# An antibody Fv against the Phe-bearing helical face of an amidase

A phenylalanine on one helix is the landmark of this site, with a tyrosine next to it and arginines and acidic residues around it. The target is N-acetylmuramoyl-L-alanine amidase from Enterobacteriaceae, an enzyme that cleaves bacterial cell wall peptidoglycan. All structures here are models, and the effects on binding are computed estimates that no experiment has checked.

Target sequence: MPRLNRQIQALIPLAKDIIARYHIKPENVVAHADIAPQRKDDPGPLFPWQQLAQQGIGAWPDAQRVNFYLAGRAPHTPVETASLLELLARYGYDVKPDMTPREQRRVIMAFQMHFRPTLYNGEADAETQAIAEALLEKYGQD

Starting Fv: VH: QVQLQESGPGLVAPSQSLSITCTVSGFELKFRYMNWVRQPPGKGLEWLGMIFRSGATLYNSALKSRLSISKDNSKSQVFLKMNSLHTDDTARYYCARTRGRGIAYWGQGTTLTVSS VL: DIVLTQSPASLSASVGETVTITCRASGNIHGLDAWYQQKQGKSPQLLVYYADNLADGVPSRFSGSGSGTQYSLKINSLQPEDFGSYYCQHSYSPQVTFGGGTKLEIK

Structure prediction before any mutation:
Amino acid sequence: MPRLNRQIQALIPLAKDIIARYHIKPENVVAHADIAPQRKDDPGPLFPWQQLAQQGIGAWPDAQRVNFYLAGRAPHTPVETASLLELLARYGYDVKPDMTPREQRRVIMAFQMHFRPTLYNGEADAETQAIAEALLEKYGQD
Amino acid sequence: QVQLQESGPGLVAPSQSLSITCTVSGFELKFRYMNWVRQPPGKGLEWLGMIFRSGATLYNSALKSRLSISKDNSKSQVFLKMNSLHTDDTARYYCARTRGRGIAYWGQGTTLTVSS
Amino acid sequence: DIVLTQSPASLSASVGETVTITCRASGNIHGLDAWYQQKQGKSPQLLVYYADNLADGVPSRFSGSGSGTQYSLKINSLQPEDFGSYYCQHSYSPQVTFGGGTKLEIK
Repeated sequence: MPRLNRQIQALIPLAKDIIARYHIKPENVVAHADIAPQRKDDPGPLFPWQQLAQQGIGAWPDAQRVNFYLAGRAPHTPVETASLLELLARYGYDVKPDMTPREQRRVIMAFQMHFRPTLYNGEADAETQAIAEALLEKYGQD
Repeated sequence: QVQLQESGPGLVAPSQSLSITCTVSGFELKFRYMNWVRQPPGKGLEWLGMIFRSGATLYNSALKSRLSISKDNSKSQVFLKMNSLHTDDTARYYCARTRGRGIAYWGQGTTLTVSS
Repeated sequence: DIVLTQSPASLSASVGETVTITCRASGNIHGLDAWYQQKQGKSPQLLVYYADNLADGVPSRFSGSGSGTQYSLKINSLQPEDFGSYYCQHSYSPQVTFGGGTKLEIK
């Protein structure tokens, strides 16, 4: 069952108690990189967000819905950066109107480290967009 | 206020082609997901296809060889084309906008009759 | 491909009764996308999304439930305005599918 390190295994019951006590919604369980993507990279792409979500800790997209939103495209097919950033802004990432390309990559990279850690290159692609779409339908409004 | 309005030819002969335009307002089409759905008289709803914000399309597998969905974001228009019409393509045709997993906004629909 | 089978195909009930309409999927789905109401001569209207969430403005006498392959729409204390047809809907790659519909007639 647990392939998680000892620190993560110890975290689980504490996190569940805090979540239950304070009624924390899954989408509000976030890290520094999610809320301050221009300044912070922690906890990084190796943090086990998916495994924690399987234990009821934090948000994770449904794989069937990601596949639906891919719409038969290859996962790394480029998409419009502005289109992806609009989704990330609705989900809750700090997207500002006049971001430089580097700042745009930082926001996308932060999202990828959390939800697509197999490749967090900051590039707008179909799989990243599909993940954001699946998250918005599951946890967001509109 | 979200509005969807379909406009089509009304009556078409068999073997000809259908073109229906859906004009939308109250939202930016480039950020939304649009469906086409039809309903033959007295029968149920049949999904025809959808167009994603990216321009990617999915089609009803039974009809996909005859269907084409496209859009023009700058004109706020979605287009349905269907070739090789049969009399059983007679139906009311709806354009509709997805919200999450549900189809929350529907046009009034436009009736297509396929008859000689 | 997932096929949605609705039952009953038609149903007659009196004002004030409680009715249940079912939607069975041919394979496991992770929450039915939606239920719609369609009154005679009108466009469909979203009632329930994600199996059990009421759409904005839908009366609380409507409720959705279910999991896996079995989903239900329940209407408590039927009102005259509840007359019409009801459809379930699910999406999965590469298809979106409606159930065959249930026609509800009020006496």

Numbering runs sequentially along each chain. Antibody residues are labelled heavy or light, and all others belong to the target. Each variant is built on and compared with the baseline, the best design up to that point.

At the start, heavy Met50, Phe52 and Leu58 and light Ser91 and Val96 surround the target's Phe68. Heavy Tyr33 and Phe52 meet Tyr69, while arginines in CDR-H3 reach Glu137 and Asp142.

## CDR-H1 and the Glu86 edge

Heavy Phe31Arg replaces a ring that rests against Glu86. The variant is expected to be a much weaker binder, and the model cannot place it reliably. Arginine might seem a natural partner for glutamate, but heavy Arg32 and Arg53 already lie near the target's Arg90, so more positive charge may be unwelcome.

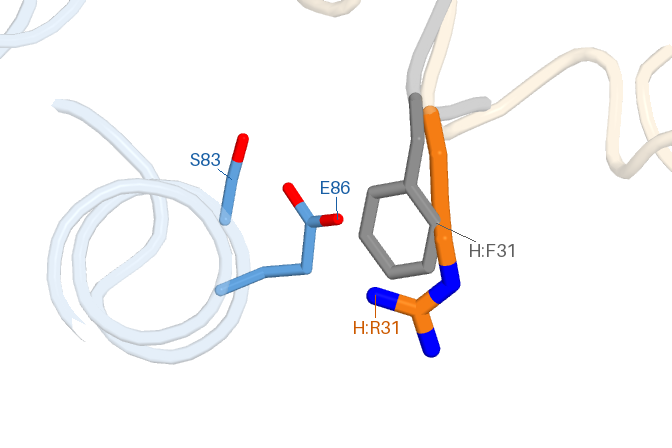
Heavy Phe31Arg, overlaid on the baseline pose, with the old side chain in gray, the new one in orange and target Ser83 and Glu86 in blue. Throughout, dashed lines are the polar contacts of just the one model drawn; the description keeps to bonds found in a majority of the models.

Heavy Phe31Tyr adds a hydroxyl to the same ring, and comes with light Asp33Gly, which removes a carboxylate grazing Arg65. A much weaker binder is again predicted. The tyrosine still meets Glu86, but the glycine has no lasting target contact. Light Ser91 leaves Phe68 and light Ser93 leaves Asn67, despite new hydrogen bonds from light Tyr50 to Glu137 and heavy Arg101 to the Gly140 backbone. Losing a negative charge near Arg65 could unsettle the light chain, though either substitution may be responsible.

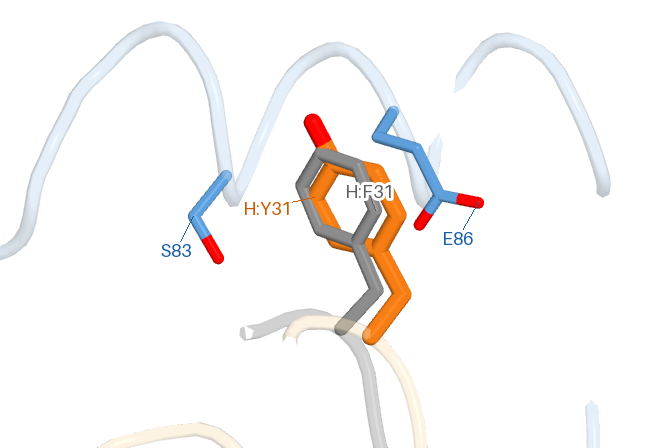
Heavy Phe31Tyr beside target Ser83 and Glu86.

## The light framework

Light Tyr49Trp enlarges a framework residue that has no persistent contact with the target. This variant is expected to be a stronger binder and becomes the baseline. The tryptophan makes no persistent contact either, so the interface does not explain the gain. It may support the neighboring loops.

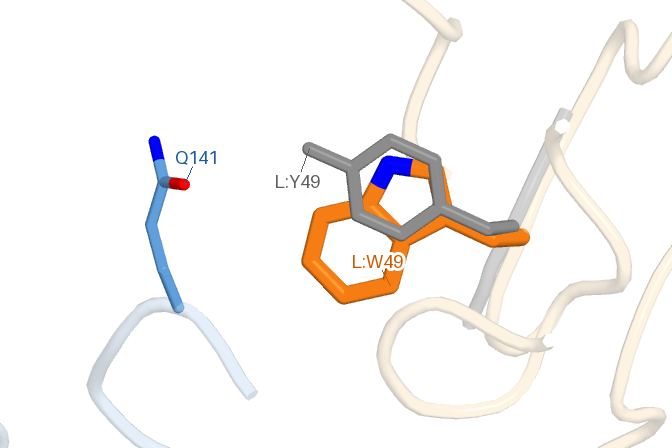
Light Tyr49Trp with target Gln141.

## Around Phe68 and Tyr69

Heavy Leu58 lies against Phe68 and Ala71, while light Ser91 touches Phe68 and hydrogen-bonds to Arg65. Combining heavy Leu58Phe with light Ser91Thr gives what should be a far weaker binder, and its position on the target is uncertain. Both side chains grow, so crowding around Phe68 is plausible, but their effects cannot be separated.

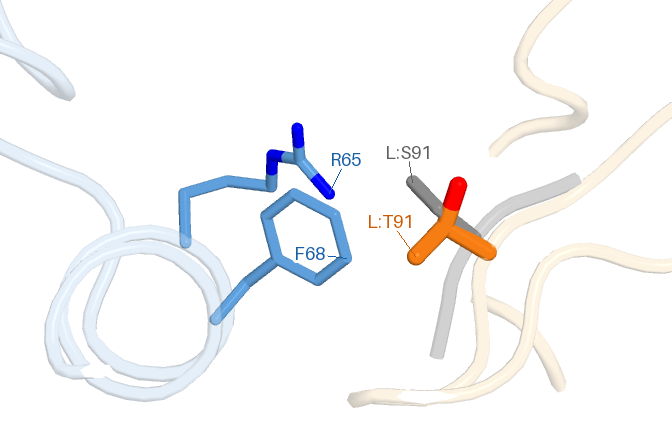
Light Ser91Thr, superposed on the baseline pose, with target Arg65 and Phe68.

Light Ser91Gly and Ser93Gly strip away two side chains that touch Phe68, including the one bonded to Arg65. Predicted binding falls sharply. The glycines only brush Arg65 and Phe68, respectively. Heavy Met50 and light Val96 also lose Phe68, and heavy Leu58 loses Ala71. A more flexible CDR-L3 probably loosens the whole pocket.

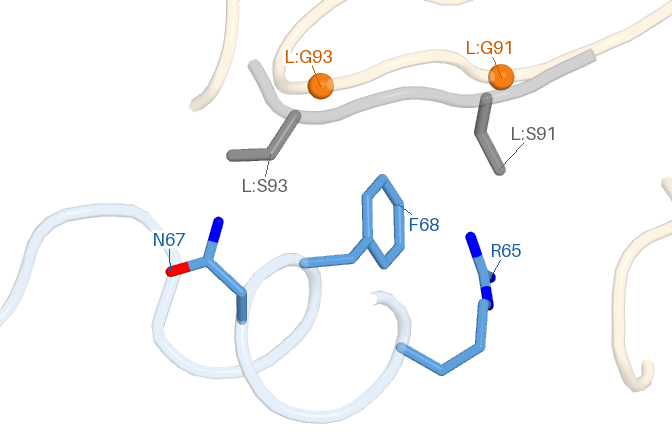
Light Ser91Gly and Ser93Gly near target Arg65, Asn67 and Phe68.

Light Gly31Lys changes a position with no regular target contact, and its companion, light Tyr92Trp, changes one that skims Gln64. The pair is expected to bind about as well as the baseline and is not kept. The lysine finds no partner and the tryptophan only skims Phe68, suggesting that both remain peripheral.

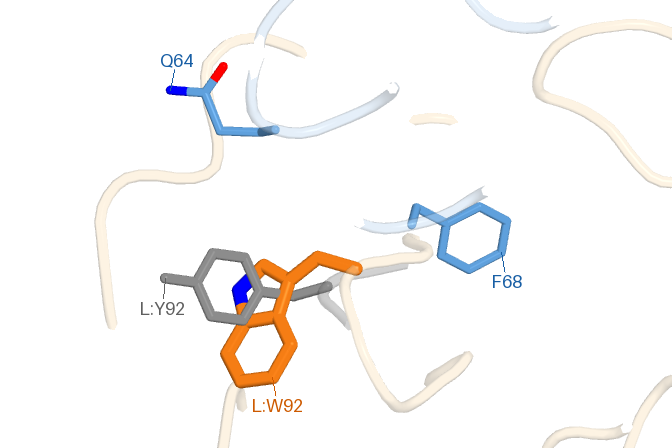
Light Tyr92Trp with target Gln64 and Phe68.

Across the site, heavy Phe31Arg again replaces the ring beside Glu86, now with light Trp49 present. Once more the expectation is a far weaker binder with no dependable placement. The framework substitution evidently does not offset the cost of arginine here.

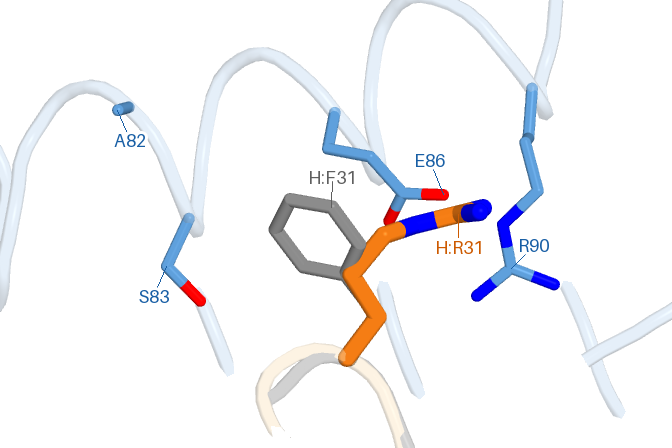
Heavy Phe31Arg, laid over the baseline pose, near target Ala82, Ser83, Glu86 and Arg90.

Heavy Phe52Leu removes a ring spanning Phe68, Tyr69 and Ala71, while light Ser91Gly removes the serine side chain at Arg65 and Phe68. Together they are expected to make a much weaker binder. The leucine reaches only Tyr69, and the glycine holds Arg65 through its backbone. Both positions give up Phe68, a likely source of the loss, though neither is tested alone.

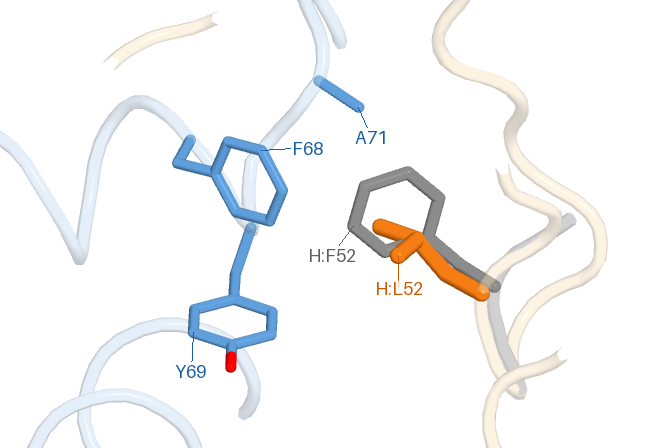
Heavy Phe52Leu against target Phe68, Tyr69 and Ala71.

Heavy Tyr33 sits against Tyr69 and hydrogen-bonds to Glu133. Heavy Tyr33Val is paired with heavy Leu58Phe, at the position touching Phe68 and Ala71. The result is predicted to be a far weaker binder, with no well-defined complex. Valine offers neither a ring nor a hydrogen-bond donor. However, both variants containing heavy Leu58Phe lose their placement, so that substitution is also suspect.

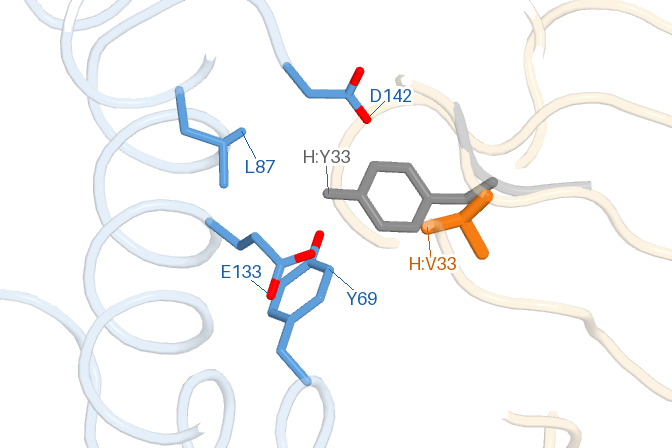
Heavy Tyr33Val, mapped onto the baseline pose, among target Tyr69, Leu87, Glu133 and Asp142.

## CDR-L1 and Arg65

Light Leu32Phe puts a ring where the leucine makes no sustained target contact. A weaker binder is expected. The phenylalanine reaches Arg65, light Tyr92 settles against Gln64, and heavy Arg101 bonds to the Glu137 backbone. However, light Ser91 loses both its Arg65 hydrogen bond and its Phe68 contact. The ring may disturb an arrangement around Arg65 that is worth more than the added contacts.

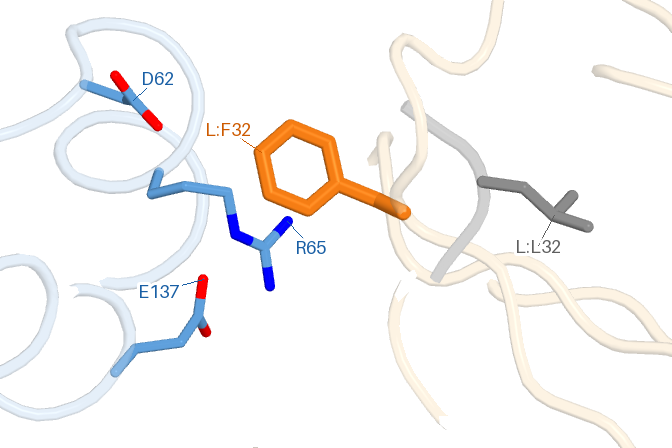
Light Leu32Phe with target Asp62, Arg65 and Glu137.

## CDR-H3 and the target's C-terminal end

Heavy Arg99Lys swaps a side chain that only glances off Asp142 in this baseline. Expected binding is essentially unchanged, and the arginine stays. The lysine lies more closely against Asp142, so either positive side chain seems adequate beside this acidic terminus.

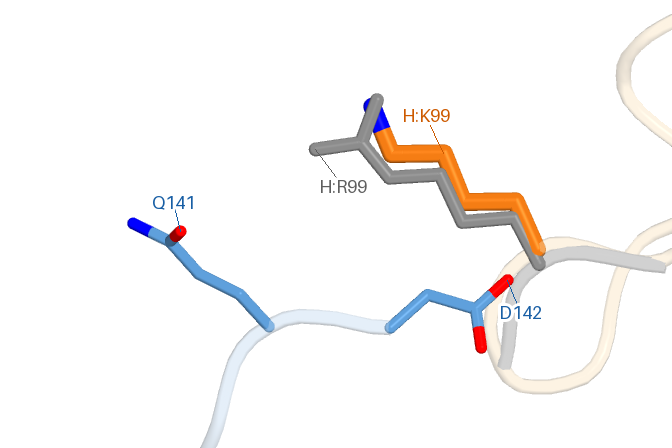
Heavy Arg99Lys near target Gln141 and Asp142.

Heavy Tyr33His alters the residue touching Tyr69 and bonded to Glu133. It comes with heavy Gly100Arg, at a position in faint contact with Tyr69, Glu137 and Asp142. This combination is expected to be a stronger binder, and both substitutions enter the baseline.

The histidine keeps Tyr69 but releases Glu133, and the new arginine hydrogen-bonds to the Gly140 backbone. Heavy Arg53 gives up its Ser83 hydrogen bonds and Glu86 salt bridge to form a salt bridge with Glu133. The smaller ring may make room for that switch, and added positive charge should suit the acidic tail, but neither substitution can be credited alone.

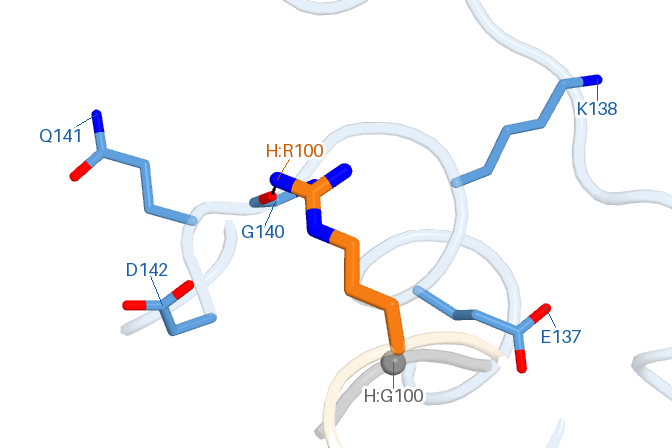
Heavy Gly100Arg alongside target Glu137, Lys138, Gly140, Gln141 and Asp142.

## The rim, from Arg65 to Glu86 and Ala71

Light Leu32Phe is tried on the new baseline, again replacing a leucine without a sustained target contact. Here too, the variant is expected to be a weaker binder. The ring meets Arg65 as before, while heavy Arg53 abandons Glu133 and returns to Ser83 and Glu86. Different contacts are lost on the two baselines, suggesting that bulk beside Arg65 shifts how the Fv sits.

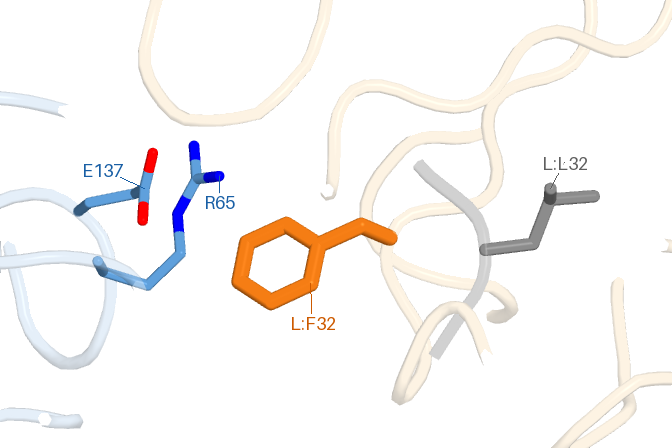
Light Leu32Phe beside target Arg65 and Glu137.

Heavy Phe31Leu replaces a ring that now only grazes Glu86 and Arg90. The prediction is an equally good binder, and the baseline stands. Leucine rests against Glu86, so an uncharged, nonpolar side chain appears sufficient even without a ring.

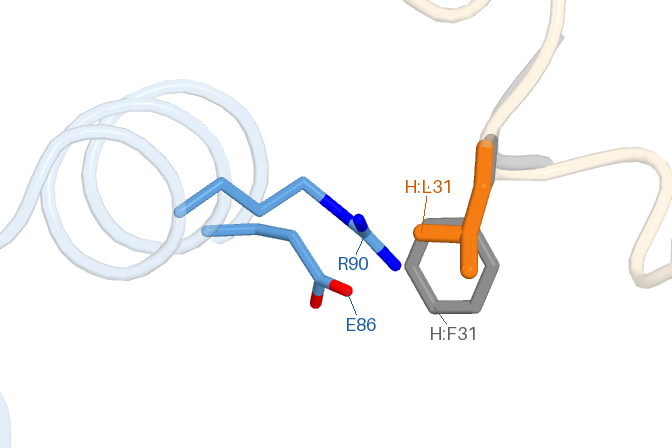
Heavy Phe31Leu with target Glu86 and Arg90.

Heavy Thr57Pro changes a residue just touching Ala71, and light Tyr92Trp changes one just touching Gln64 and Phe68. This pair is expected to be a weaker binder and is set aside. The proline remains marginal at Ala71, while the tryptophan makes fuller contact with Gln64, so the contacts do not explain the decline. Since the tryptophan was tolerated in another pairing, proline constraining the backbone beside heavy Leu58 is a plausible but unproven cause.

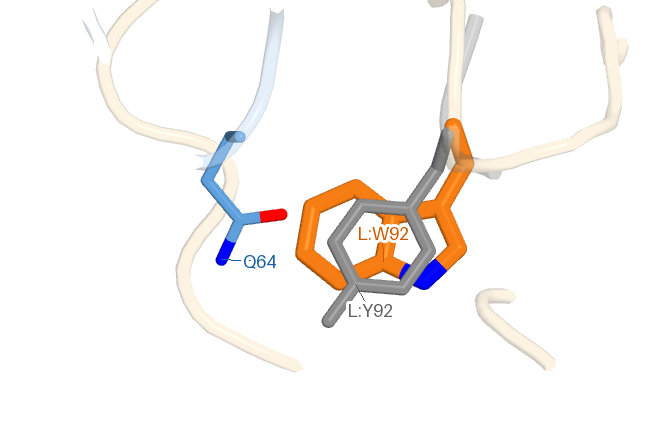
Light Tyr92Trp next to target Gln64.

## The resulting interface

The best design carries light Tyr49Trp, heavy Tyr33His and heavy Gly100Arg. It is expected to be a much stronger binder than the starting Fv, and its interface is modelled with confidence.

Final Fv: VH: QVQLQESGPGLVAPSQSLSITCTVSGFELKFRHMNWVRQPPGKGLEWLGMIFRSGATLYNSALKSRLSISKDNSKSQVFLKMNSLHTDDTARYYCARTRRRGIAYWGQGTTLTVSS VL: DIVLTQSPASLSASVGETVTITCRASGNIHGLDAWYQQKQGKSPQLLVWYADNLADGVPSRFSGSGSGTQYSLKINSLQPEDFGSYYCQHSYSPQVTFGGGTKLEIK

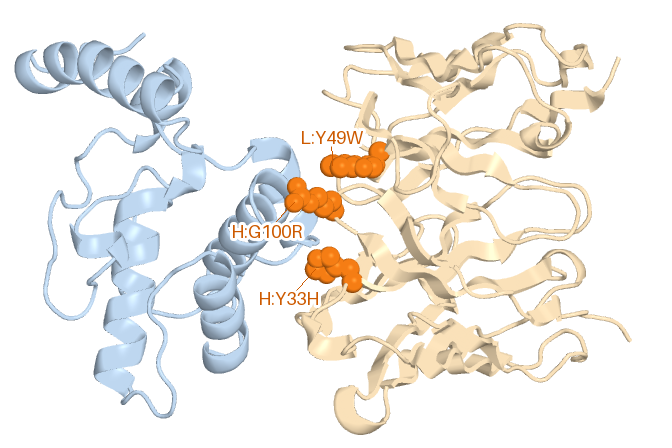
The whole final complex, with the target in pale blue, the Fv in pale orange and side chains that differ from the start as orange spheres.

The predictions favor a snug pocket around Phe68, formed by nonpolar heavy Met50, Phe52 and Leu58, light Val96, and the small polar light Ser91. The serines at light 91 and 93 also hydrogen-bond to Arg65 and Asn67. Tyr69 is best served by rings, with phenylalanine at heavy 52 and histidine, or previously tyrosine, at heavy 33.

On the acidic side, the models favor arginine at heavy 53 for Glu133 and a positive CDR-H3, with arginine or lysine at 99 and arginines at 100 and 101. Heavy 31 suits phenylalanine or leucine, and light 49 prefers tryptophan to tyrosine for reasons the contacts leave open.

The predictions argue most directly against arginine at heavy 31 and phenylalanine at light 32. Paired substitutions also warn against enlarging or stripping the Phe68 pocket and, less specifically, against valine at heavy 33, proline at heavy 57, and heavy Phe31Tyr combined with light Asp33Gly.